The starting design was an 80-residue minibinder with three helices, modelled against a bacterial adenine phosphoribosyltransferase. Its first helix lay against a loop near the target's N-terminus, its second ran across the binding site, and its third met another target loop.

Target sequence: MIMSKETLIKSIREIPDFPIPGILFYDVTTLFKDPWCLQELSNIMFEMYKDKGITKVVGIESRGFIMGPILATRLNAGFIPIRKPGKLPAEVIEESYDKEYGTDTVQIHKDALDENDVVLLHDDLLATGGTMKAACELVKKLKPKKVYVNFIIELKDLNGKSVFGDDVEVESVLTL

Starting binder: GPLTDAEKVALLRRKMRLAARREFEDPGADTDKSMYMYAIFMQIVRLVFGPNVPPARIAEFRKMWKAANEEARKAHEASQ

On the first helix, Lys15, Leu18, Ala19, Arg22 and Glu23 gathered around the target's Pro19 and Ile20. The second helix touched target residues including Ile23, Phe25, Leu125 and Thr128, while the third faced the target's Glu100 and Tyr101. All structures and binding changes here were computed, with nothing measured at the bench.

Introducing E23L into the binder greatly increased its predicted affinity. Glu23 had rested against the target's Pro19. Leucine kept that contact and added the target's Phe18, while the binder's Ile40 picked up the target's Ile23. A nonpolar side chain probably suited the proline and phenylalanine rings better than a carboxylate, which is costly to pull out of water. This mutant became the best design so far.

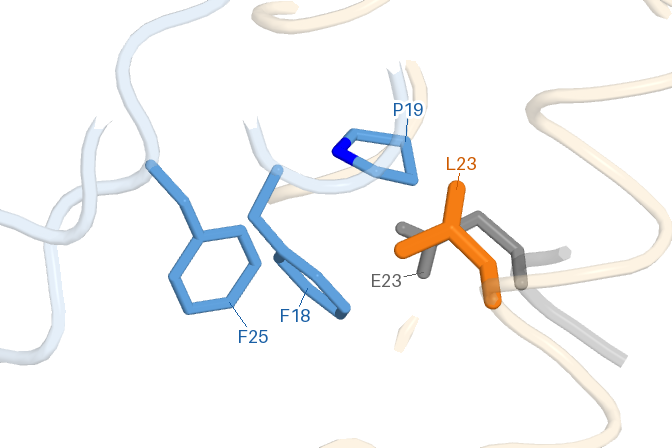
E23L, with the old side chain in gray, the new one in orange, and the target's Phe18, Pro19 and Phe25 in blue. Each close-up shows one of several predicted models, with close polar atoms joined by dashes; the text goes by what most predictions agree on, which may be fewer bonds.

The outcome of I40K was a large loss of predicted binding. On the second helix, Ile40 had nestled among the target's Pro19, Ile23 and Phe25. The lysine mutant could not be placed reliably on the target, so its contacts are unknown, but a charge in such a greasy patch was the likely problem. Ile40 stayed.

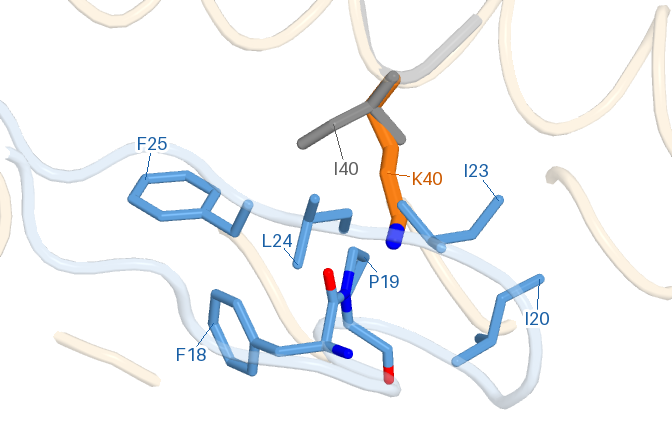
I40K laid onto the earlier design's pose, among target residues including Pro19, Ile23 and Phe25.

Following I44L, modelled binding was reduced, and the mutation was dropped. Both side chains at this second-helix position touched the target's Ile20 and Ile23, and the binder's Met35 even gained a contact with the target's Arg63. The contacts don't explain the loss, though leucine's different branching may have fitted less snugly.

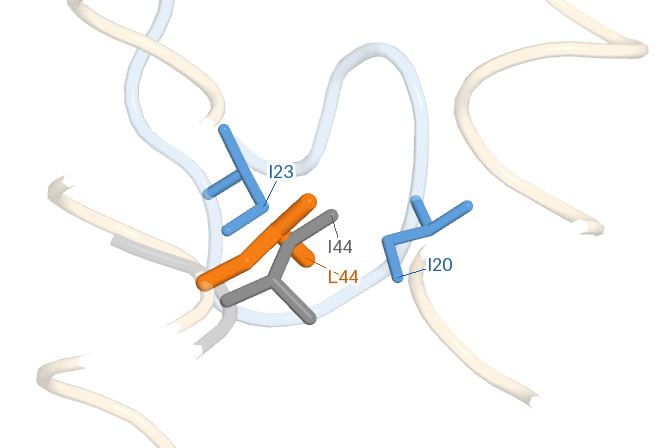
I44L beside the target's Ile20 and Ile23.

K15F seemed to leave predicted affinity lower. Phenylalanine met the target's Ile20 just as lysine had, and Met35 again reached the target's Arg63, but the binder's Ala19 lost touch with Ile20. The bulky ring may have crowded its neighbour on the first helix, so Lys15 remained.

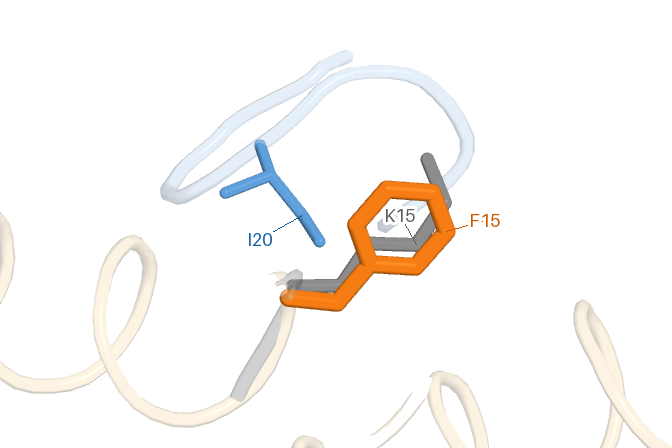
K15F next to the target's Ile20.

According to the model, Q43V probably impaired recognition of the target severely. From the second helix, Gln43 had leaned on the target's Ile23 and Leu24 and hydrogen-bonded to the backbone of Leu24. No trustworthy arrangement emerged with valine, whose short side chain cannot make that bond. This suggests that glutamine's reach and polar tip mattered, and it was kept.

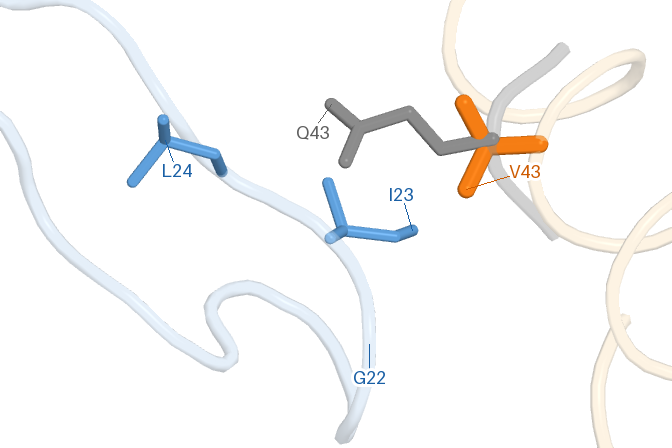
Q43V with the target's Gly22, Ile23 and Leu24.

Against the best design so far, L47P was predicted to bind far worse. Leu47 had covered the target's Gly22, whereas the mutant's position on the target was uncertain. Proline lacks the backbone hydrogen that helps hold a helix together, so the damage may have come from distorting the second helix as much as from losing a contact. It was discarded.

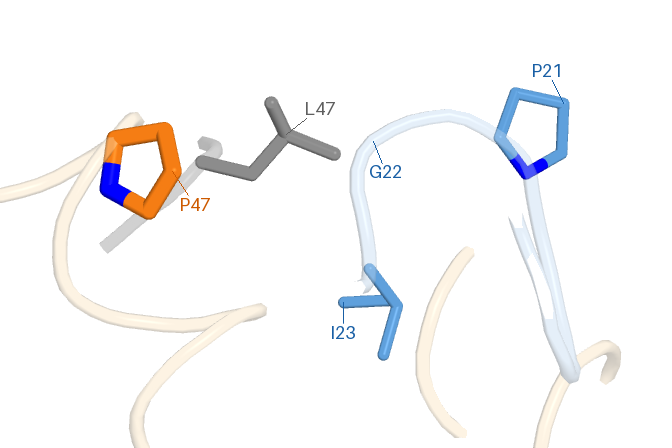
L47P near the target's Pro21, Gly22 and Ile23.

Putting Y38Q into the second helix increased computed affinity. Tyr38 had lain against the target's Glu100, Thr128 and Leu158. Glutamine traded Leu158 for the target's Ala127 and hydrogen-bonded to both the side chain and backbone of Thr128. Those bonds plausibly outweighed the losses, which included the contact between the binder's Ile44 and the target's Ile20. Y38Q was carried forward with E23L.

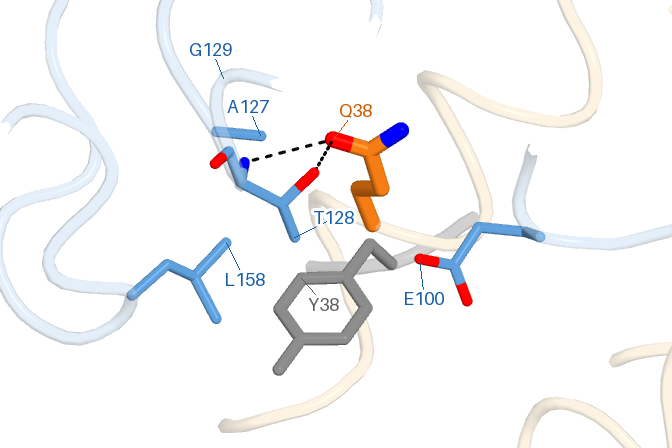
Y38Q among the target's Glu100, Ala127, Thr128 and Leu158.

The result of M35E was a gain in predicted binding. Near the start of the second helix, Met35 had touched the target's Arg63 and Leu125. Glutamate stayed against Leu125 and hydrogen-bonded to the target's backbone at Ala127, Thr128, Gly129 and Gly130. A loop lined with backbone NH groups can cradle a negative charge, which probably explains the gain. Nearby, the binder's Tyr36 gained a hydrogen bond to the target's Asp124, while Gln38 lost its bond to the Thr128 backbone. This became the best design so far.

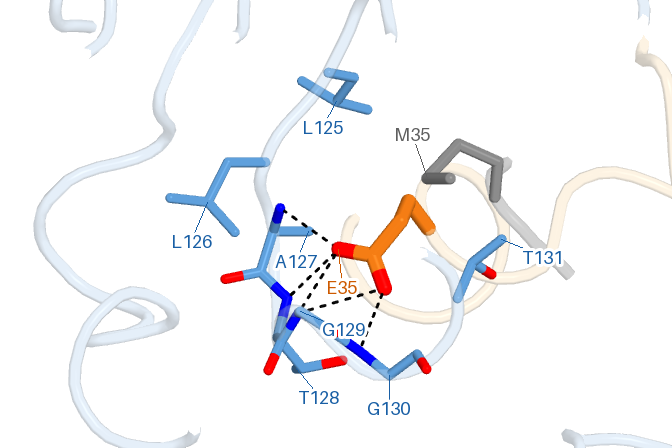
M35E beside the target's residues from Leu125 to Thr131.

After W65K, on the third helix, computed binding was reduced. Tryptophan had pressed against the target's Glu100, but lysine hardly reached it despite their opposite charges. The binder's Glu35 also lost its hold on the target's Ala127. The broad ring may have provided support that a flexible chain could not, and Trp65 was retained.

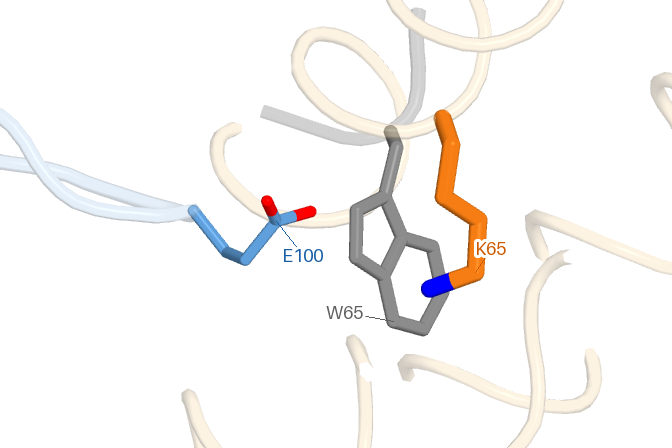
W65K with the target's Glu100.

Together, E35M and Q38H appeared to leave predicted affinity much lower. Methionine touched the target's Asp123 and Leu125 but gave up glutamate's backbone hydrogen bonds. Histidine kept the hydrogen bond Gln38 had by then formed with the target's Glu100, and lay against its Thr128 and Leu158. The binder's Asp32 also lost its links to the target's Lys84 and Tyr101. Losing the glutamate is a plausible cause, but this mutant cannot apportion the blame. Neither mutation was kept.

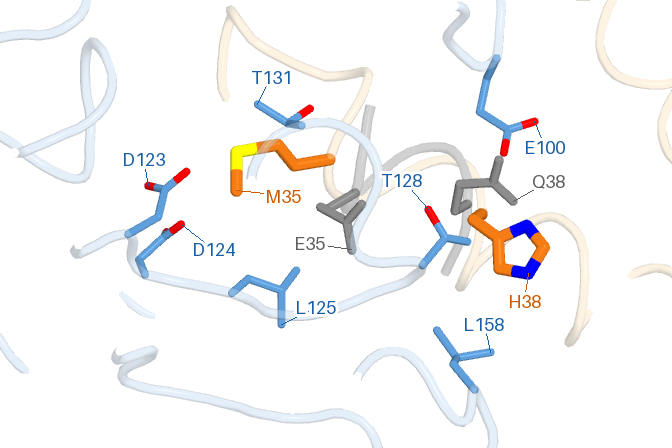
E35M and Q38H with target residues including Glu100, Asp123, Leu125, Thr128 and Leu158.

By the model's account, Q38L probably weakened recognition. Leucine still touched the target's Glu100 and Thr128 but could not hydrogen-bond to Glu100, and the binder's Asp32 again let go of the target's Lys84 and Tyr101. Leucine apparently offered too little in exchange for these polar contacts, so Gln38 stayed in the best design so far.

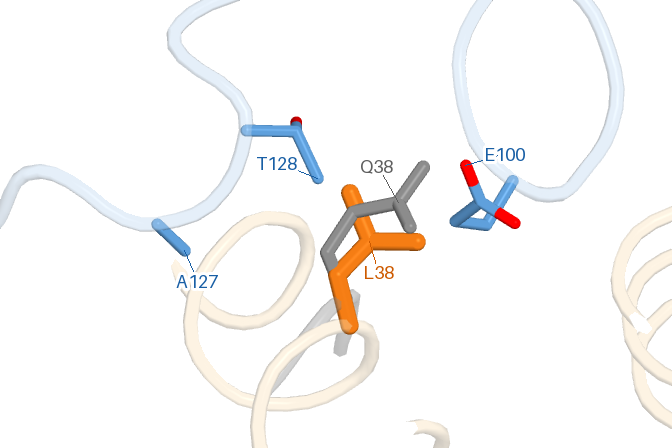
Q38L beside the target's Glu100, Ala127 and Thr128.

Compared with the best design so far, R73K was predicted to bind about equally well. Arginine and lysine both rested on the target's Tyr101 from the third helix, suggesting that either long, positive side chain would serve. The mutation was not adopted.

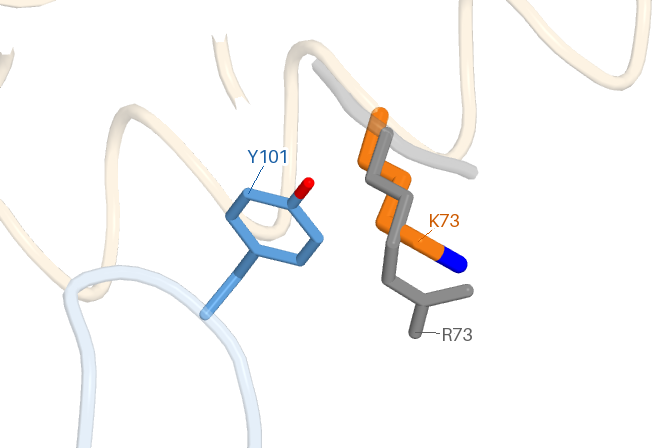
R73K next to the target's Tyr101.

Introducing K33N and Q38Y together increased modelled affinity. In the loop before the second helix, Lys33 had formed salt bridges with the target's Asp123 and Asp124 but also sat near its positively charged Arg63. Neutral asparagine only grazed Arg63. The restored Tyr38 lost glutamine's bond to the target's Glu100 and regained its Leu158.

Elsewhere, the binder's Ser34 and Glu35 added hydrogen bonds to the target's backbone at Glu100 and Thr131 respectively, while Arg46 lost its salt bridge to the target's Asp157. Less repulsion and a better-seated Glu35 may have helped, but neither mutation can take sole credit. Since glutamine had beaten tyrosine earlier, the preference at position 38 may depend on its neighbours. Both mutations were carried forward.

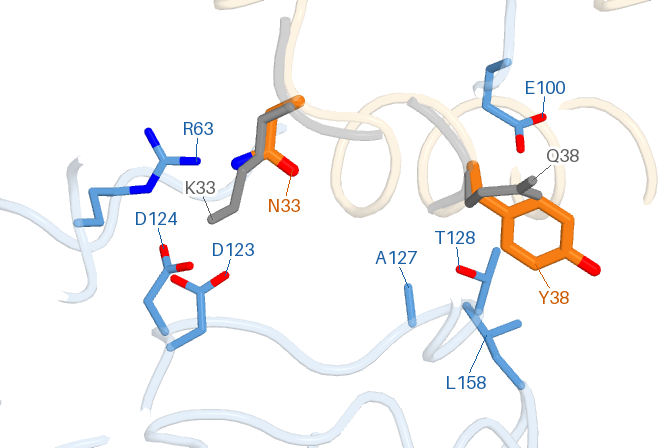
K33N and Q38Y with target residues including Arg63, Glu100, Asp123, Asp124, Thr128 and Leu158.

Following D32E, in the same binder loop, predicted binding was essentially unaltered. Glutamate preserved aspartate's salt bridges to the target's Lys84 and Lys99 and its hydrogen bond to Tyr101. The longer side chain also approached the target's negatively charged Asp104, with no clear net effect. Asp32 stayed.

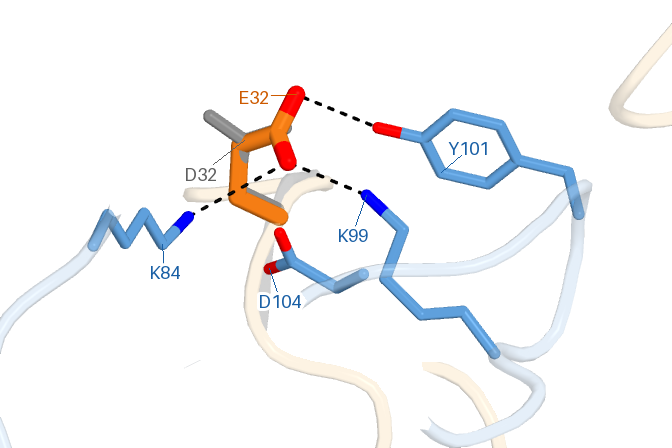
D32E among the target's Lys84, Lys99, Tyr101 and Asp104.

I40N seemed to leave computed affinity lower, and it was set aside. Isoleucine had been lying against the target's Pro19 and Phe25, whereas asparagine only skimmed these and Ile23. The binder's Ile44 also lost the target's Ile20. As with lysine, a polar side chain appeared poorly suited to this hydrophobic patch.

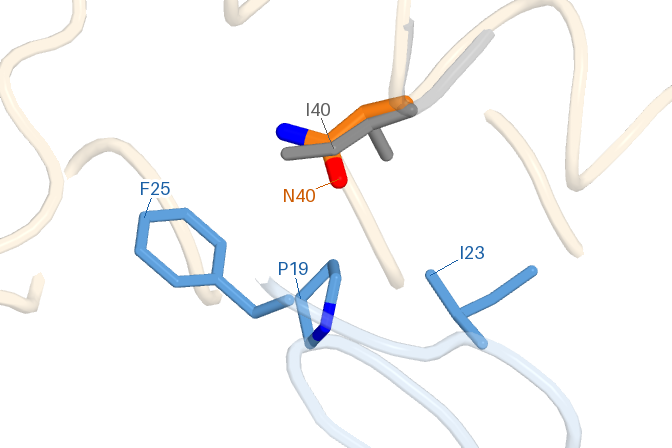
I40N facing the target's Pro19, Ile23 and Phe25.

The best design overall carried E23L, K33N and M35E, with position 38 back at its original tyrosine. It was predicted to bind far better than the start, and its interface was modelled with confidence.

Final binder: GPLTDAEKVALLRRKMRLAARRLFEDPGADTDNSEYMYAIFMQIVRLVFGPNVPPARIAEFRKMWKAANEEARKAHEASQ

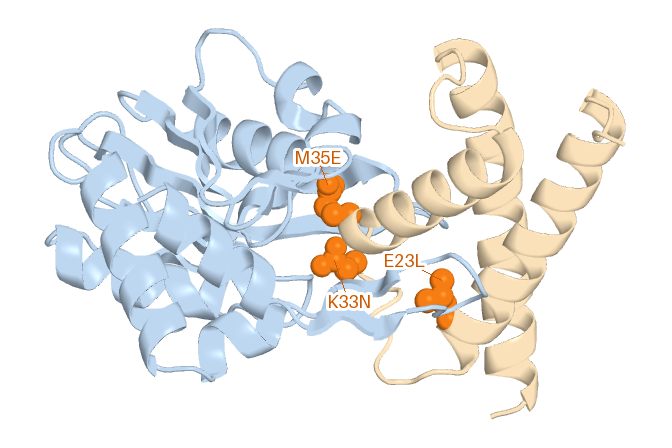
The whole final complex, with the target in pale blue, the binder in pale orange and the side chains that differ from the start as orange spheres.

For this target, the predictions favor hydrophobic cover over its stretch from Phe18 to Phe25, supplied by the binder's Leu23, Ile40, Ile44 and Leu47, with Gln43 bonding to the backbone. They also favor a glutamate at binder position 35, facing the target's backbone from Ala127 to Thr131, and tryptophan at 65 against the target's Glu100. There is more latitude at binder position 32, where either acidic residue served, and at 73, where arginine or lysine did. Position 38 took glutamine or tyrosine in different surroundings, but fared worse with leucine.

The predictions argue against a charged or polar residue at binder position 40, a return to glutamate at 23, valine at 43 and proline at 47. Even beside the target's greasy Ile20, being hydrophobic was not enough: they favor isoleucine over leucine at 44, and lysine over phenylalanine at 15.